# A nanobody against a Gemmatimonadota heavy metal-binding protein

The target is a heavy metal-binding protein from Gemmatimonadota.

Target sequence: MPRQRIHVQLDGLVAVHAVRAVWTALGAVPGVLSAEVTMQGAVLEVEGDLDRPALDAALDAAGVSVRSIRVEARVLPIL

Starting nanobody, numbered sequentially along its chain: QVQLQESGGGLVQAGGSLRLSCAAAGRTSSISLMGWFRQAPGKEREFVGTMDLRDGSTYYADSVKGRFIISRDNAKNTVYLQMNSLKPEDTAVYYCAAASGRGDSFRFSFYWGQGTQVTVSS

The predicted pose of the binder on its target:
């Protein structure tokens, strides 16, 4: 499965107290290997294709919505 | 960049116990939380528990509370999951997880390991 880097803009992120909720939500999304999260959104490393419905559902439970998604443009295959 | 390596998985009978280990390597000094997720067949990966590495406090999912215990070694680069009173429904791939944070900019990085299989037979 090729790895992809996915840039996600998020709405509804609040203060540091949401960290465990976001961690739990992203942990439920298939194929997510790691994530870097800021107030503006997240950068995800995903093995395979991002399951957008799963991401939306998991984040909605945490009160966070996806504003936009951008798959980082890459030359395939990558090592 | 943080690498996580789980070990200790295996087959165990219901009612038994098993201890998982997770070693963290790489840029570990910024890790503030370490913990465990699991994924049972046909289900989404779910949170199991976490330890705040700053003060040792722990937090567990309701389904494992009282049966699972997270601990660490004195070097703080290895965490453990002691699983007691195991049930067939605890059968899953168990993933070590880590989070690092920077308090002045609301910036967090989350990592998950490759997983170790735990099978609880009746």

All structures and binding effects here are computed predictions that only experiments could confirm.

## CDR3 along the target's helix and strand

Round 1 makes two swaps in the binder's CDR3, A to Y at position 98 and F to Y at position 108, and the result is expected to be a stronger binder. Y108 keeps the backbone hydrogen bond with target V37 and the contact with target V19, and now also reaches V16 on the same helix. Position 98 only grazes target W23, before and after. Nearby, binder S109 gains a hydrogen bond to target E36 while binder R107 loses its salt bridge there. Wider coverage of the helix may help, though neither swap is tested alone. Both go forward in the current lead.

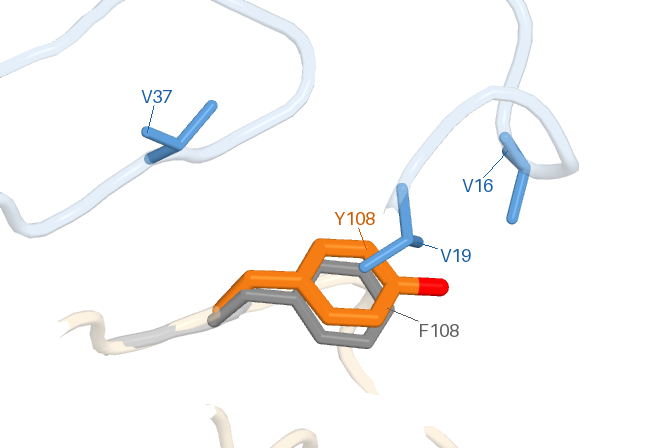
F to Y at position 108, with the old side chain in gray, the new one in orange and target V16, V19 and V37 in blue. Dashes in these pictures mark polar contacts in a single prediction; the text goes by what most predictions agree on, which may be fewer bonds.

Round 2 tries A to L at position 99 with S to R at position 109, giving what is expected to be a much weaker binder than the current lead. L99 rests against target W23, as the alanine does. R109 replaces the serine's hydrogen bond to target E36 with a salt bridge. Binder R107 and D52 also form salt bridges, to target E36 and R20 respectively. These contacts look favorable and do not explain the drop, and the swaps are discarded.

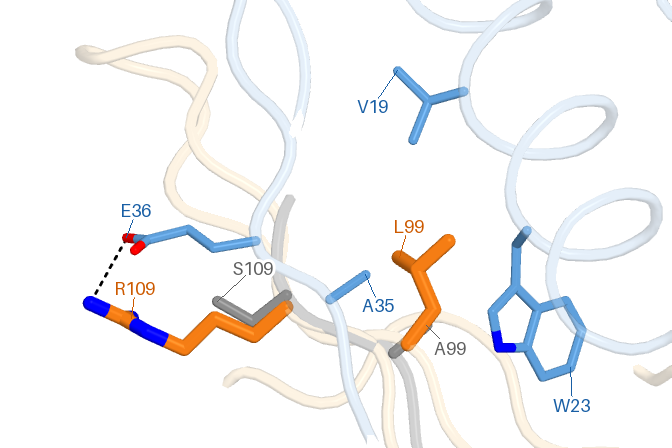
S to R at position 109 and A to L at position 99, beside target V19, W23, A35 and E36.

In round 3, Y to L at position 98 and F to L at position 110 are expected to make a weaker binder. The ring of F110 lies between the target's helix and strand, against V19, V22, W23, L26, A35 and V37. Leucine keeps the backbone hydrogen bond with A35 but no longer reaches V19, V22 or L26. Position 98 still just brushes target W23, so poorer filling of this hydrophobic groove is the likelier cause. The current lead stands.

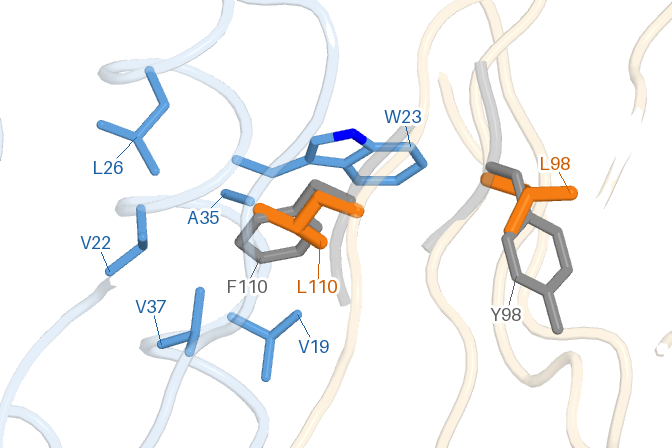
F to L at position 110 and Y to L at position 98, with target V19, V22, W23, L26, A35 and V37.

Round 4 pairs A to L at position 99 with G to S at position 101, and a weaker binder is expected. The longer leucine adds target V19 to its contact with W23, while position 101 has no lasting contact as either residue. Losing glycine could restrict the loop's shape, but the contacts offer no explanation. Neither swap is kept.

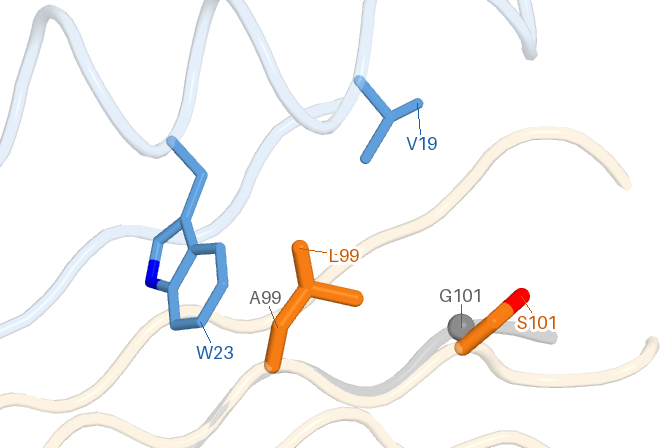
A to L at position 99 and G to S at position 101, shown with target V19 and W23.

Round 5 combines A to L at position 99 with R to Y at position 102. This variant is expected to be a much weaker binder and is set aside. L99 again meets target V19 and W23, and neither residue at 102 settles against the target, so the interface shows no clear cause.

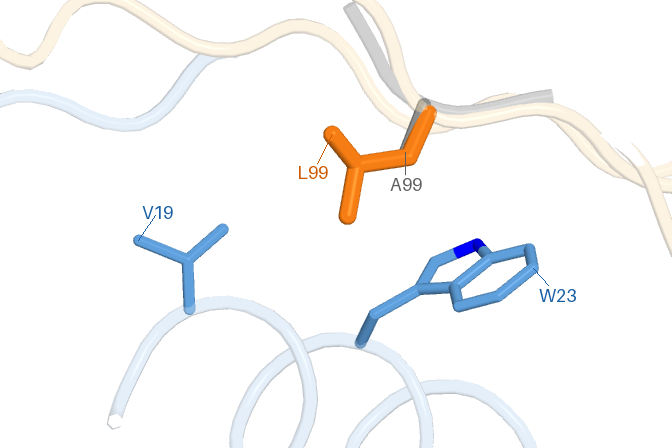
A to L at position 99, next to target V19 and W23.

Round 6 swaps Y to R at position 108 and F to Q at position 110, and the expectation is a far weaker binder. No reliable pose emerges, so the new contacts are unknown. In the current lead, which is retained, Y108 covers target V16 and V19 and F110 fills the groove. Charged or polar side chains are probably poor partners for these nonpolar surfaces.

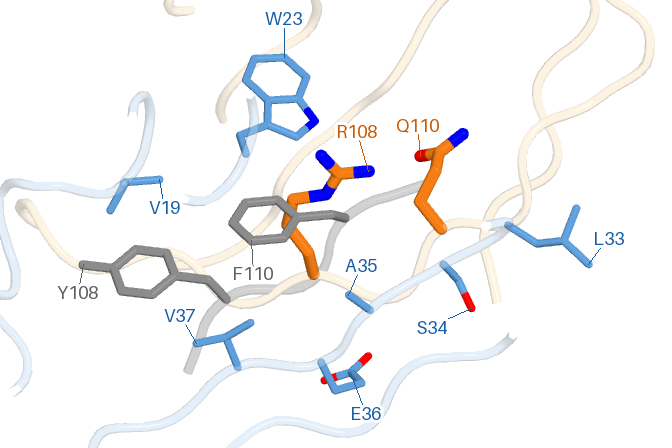
F to Q at position 110 and Y to R at position 108, laid onto the earlier pose near target V19, W23 and L33 through V37.

With S to L at position 109 and F to M at position 110, round 7 is also expected to yield a much weaker binder. The variant cannot be placed with confidence and is dropped. Leucine has no hydroxyl to offer target E36, and methionine, though hydrophobic, is flexible and lacks the flat face of F110. Either change could contribute.

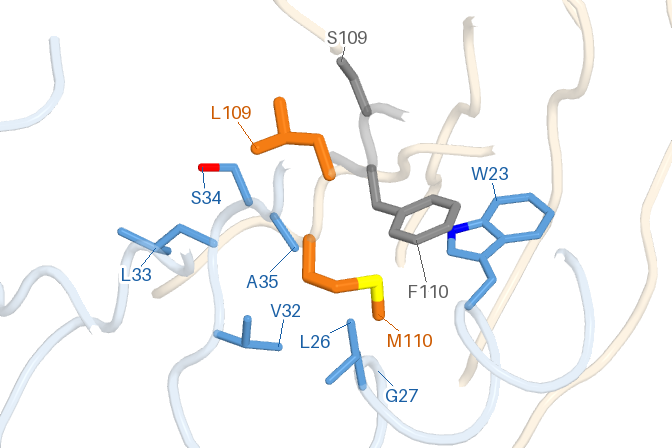
F to M at position 110 and S to L at position 109, laid onto the earlier pose beside target W23, L26, G27 and V32 through A35.

## Around target W23 and the strand's end

Round 8 makes T to I at position 50, in CDR2, and S to T at position 109. A far weaker binder is expected, so the current lead stays. In that lead, T50 touches target W23 and S109 hydrogen-bonds to target E36. Both swaps are chemically modest, and without a dependable pose the size of the loss goes unexplained.

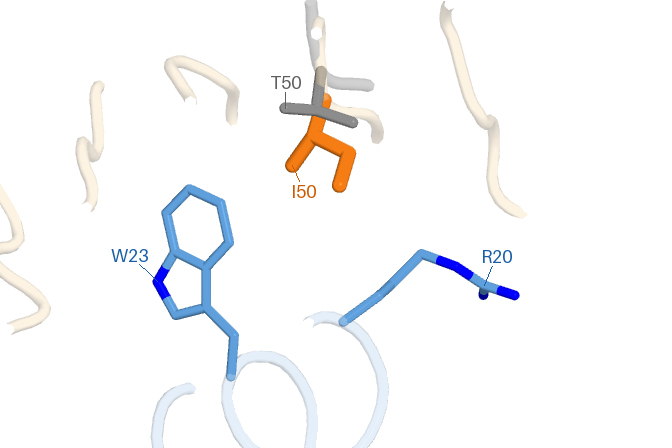
T to I at position 50, with target R20 and W23.

Round 9, R to M at position 107 plus S to F at position 109, is expected to produce a much weaker binder and is not carried forward. The original residues lie along the target strand, R107 against T38 and S109 bonded to E36. The variant's pose is uncertain, but two greasy side chains may be ill suited to this polar face of the strand.

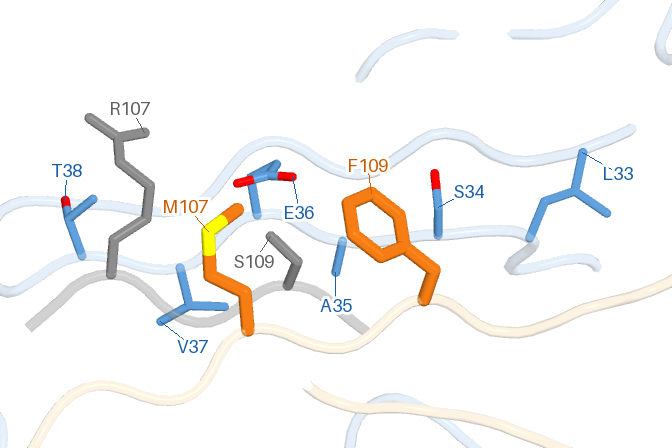
S to F at position 109 and R to M at position 107, laid onto the earlier pose along target L33 through T38.

Round 10 introduces A to F at position 97 and F to H at position 106, and this design is expected to be a far weaker binder. It has no trustworthy pose, and the current lead is unchanged. Small A97 sits directly against target W23, where a ring may not fit. F106 leans on target M39, a nonpolar partner that may suit histidine less well. The two effects cannot be separated.

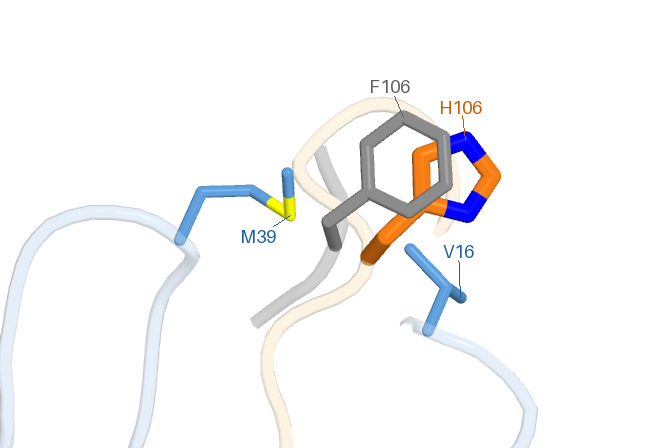
F to H at position 106, laid onto the earlier pose near target V16 and M39.

## The CDR loops around target V19, R20 and E36

In round 11, S to I at position 32, in CDR1, accompanies A to L at position 99, and the pair is expected to make a stronger binder. L99 spans target V19 and W23, where alanine reaches only W23. Binder L33 gains contact with target R20, binder Y98 makes a backbone hydrogen bond to target W23, and binder F106 reaches target L13, while binder Y111 leaves target S34.

Position 32 has no persistent contact either way. Because L99 also appears in the losing variants of rounds 2, 4 and 5, its extra reach cannot be the whole explanation, and I32 may act indirectly by shaping the loops. This design becomes the current lead.

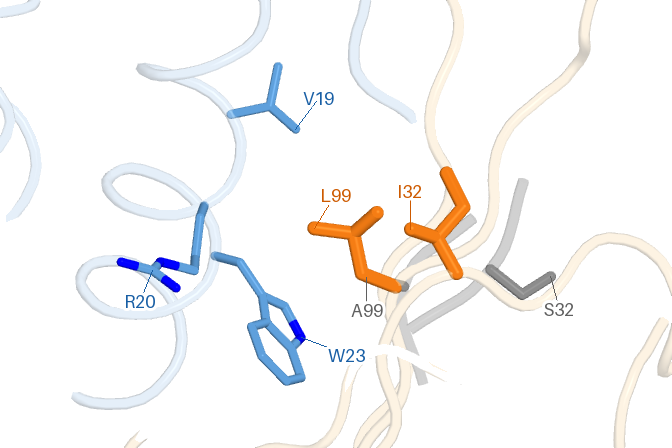
A to L at position 99 and S to I at position 32, with target V19, R20 and W23.

Round 12 tests R to Y at position 102 and S to R at position 109, and predicted binding is about unchanged. Position 102 still makes no steady contact. R109 gives up the hydrogen bond to target E36 and only skims the strand. Binder R107 now touches E36, while binder F106 loses target L13, A15 and V19. The serine's hydrogen bond thus seems dispensable here, but the swaps bring no gain and are not adopted.

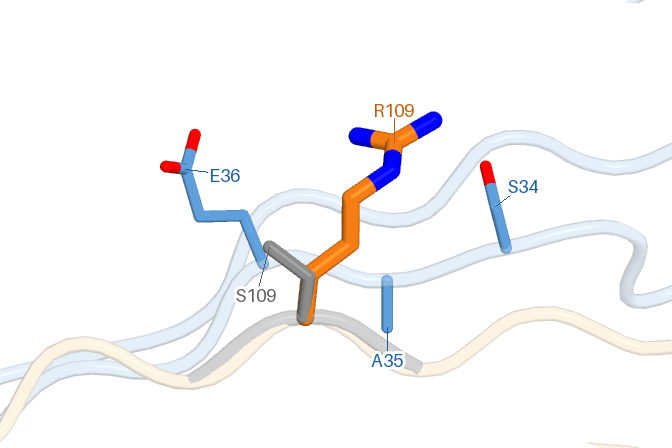
S to R at position 109, beside target S34, A35 and E36.

Round 13 joins T to Y at position 50 with S to R at position 109, and is expected to give neither a stronger nor a weaker binder. Y50 keeps the contact with target W23 and also lies against target R20, hydrogen-bonding to it. R109 again lacks the bond to target E36, which binder R107 now touches, and binder F106 loses target L13. Gains and losses may cancel, and the current lead remains.

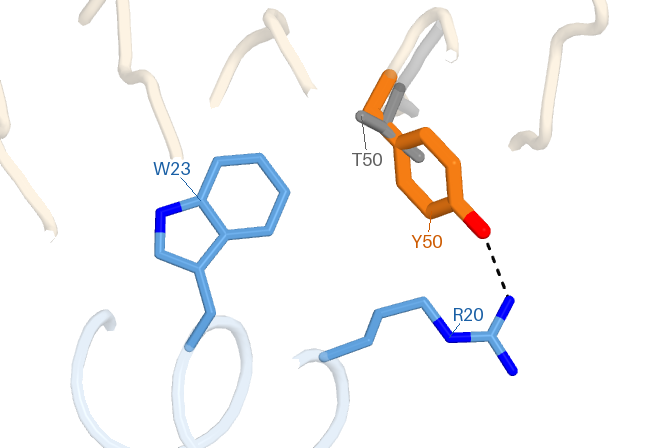
T to Y at position 50, near target R20 and W23.

## Position 108 and the backbone pairing

Round 14 restores two starting residues, with L to A at position 99 and Y to F at position 108. The result is expected to be a much weaker binder and is discarded. A99 loses target V19, and the pose shifts. F108 takes over much of the groove and the backbone bond with target A35, both formerly held by F110, which moves to target G27. Binder F106 now pairs with target V37 and leaves L13, T38 and M39.

In effect, CDR3 slides by two residues along the target strand. L99 and Y108 may together help hold the alignment in this lead, although the starting design has that alignment without them.

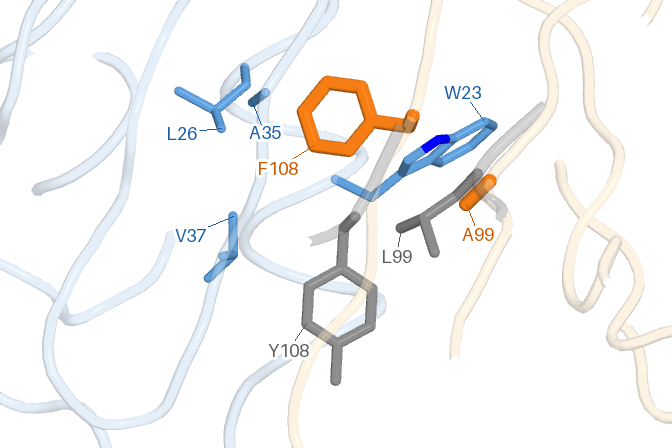
Y to F at position 108 and L to A at position 99, with the old binder laid onto the new pose near target W23, L26, A35 and V37.

Round 15 makes Y to K at position 108 and F to W at position 110, and a far weaker binder is expected. No convincing pose is found, and neither swap is kept. Lysine would bring a charge beside target V19, and tryptophan may be too large for the groove, but either could account for the loss.

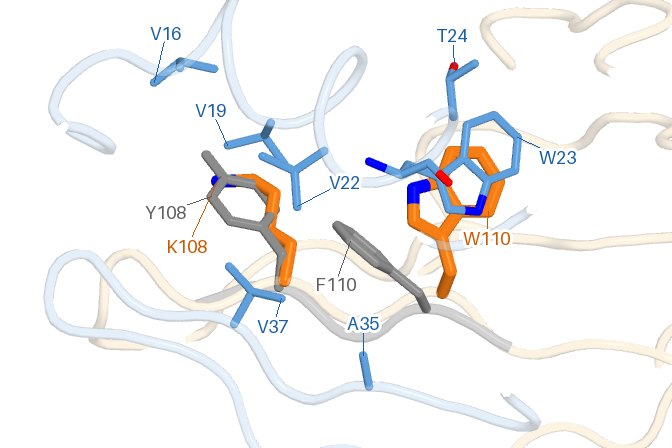
F to W at position 110 and Y to K at position 108, laid onto the earlier pose among target V16, V19, V22, W23, T24, A35 and V37.

After Y to A at position 98 and Y to G at position 108, the round 16 design is expected to be a much weaker binder, so the current lead holds. In that lead, Y98 and Y108 make backbone hydrogen bonds to target W23 and V37 respectively, and Y108 covers target V19. The variant's placement is unresolved. Small residues can still make backbone bonds, so lost packing or a floppier loop is a plausible cause.

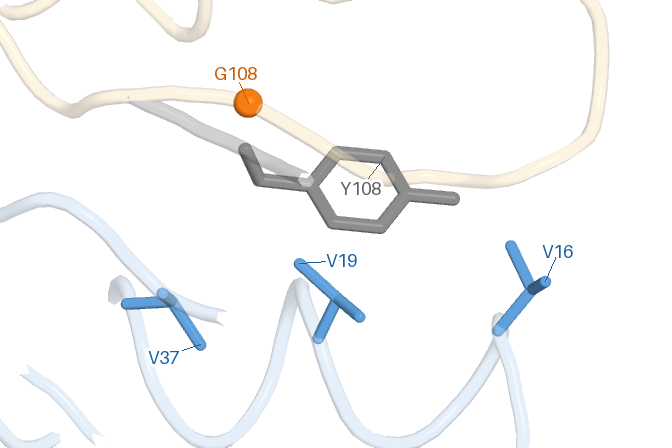
Y to G at position 108, laid onto the earlier pose near target V16, V19 and V37.

## The whole interface

The best design overall comes from round 11. It carries S to I at position 32, A to Y at position 98, A to L at position 99 and F to Y at position 108. It is expected to be a much stronger binder than the starting nanobody, and its interface is modelled with moderate confidence.

Final sequence: QVQLQESGGGLVQAGGSLRLSCAAAGRTSSIILMGWFRQAPGKEREFVGTMDLRDGSTYYADSVKGRFIISRDNAKNTVYLQMNSLKPEDTAVYYCAYLSGRGDSFRYSFYWGQGTQVTVSS

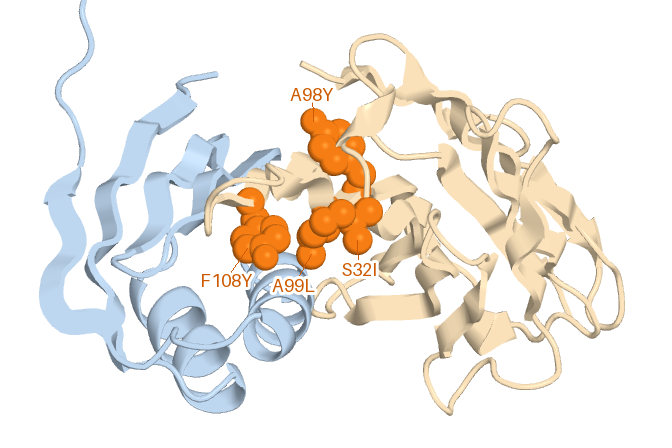
The final complex, with the target in pale blue, the binder in pale orange and side chains that differ from the start as orange spheres.

The predictions favor a binder that pairs its backbone with the target's strand while covering the neighboring helix with hydrophobic side chains. Binder Y108, F110 and W112 make the backbone bonds, to target V37, A35 and L33 respectively. Binder L33, F37, T50, A97 and L99 gather around target W23, and framework R45 bonds to the backbone of target G27 and V32.

Among the residues tried, the predictions prefer phenylalanine in the groove at 110, tyrosine at 108 alongside Y98, phenylalanine at 106 and a small alanine at 97. Leucine at 99 is favored only in the company of I32. Position 109 suits serine, with arginine tolerated in the final background.

Since every swap comes paired with another, the warnings are tentative. The predictions disfavor replacing the rings at 108 and 110 with charged, polar or smaller residues, enlarging 97 or 110, and placing greasy side chains opposite target E36 and T38. Added salt bridges alone are no assurance of stronger predicted binding.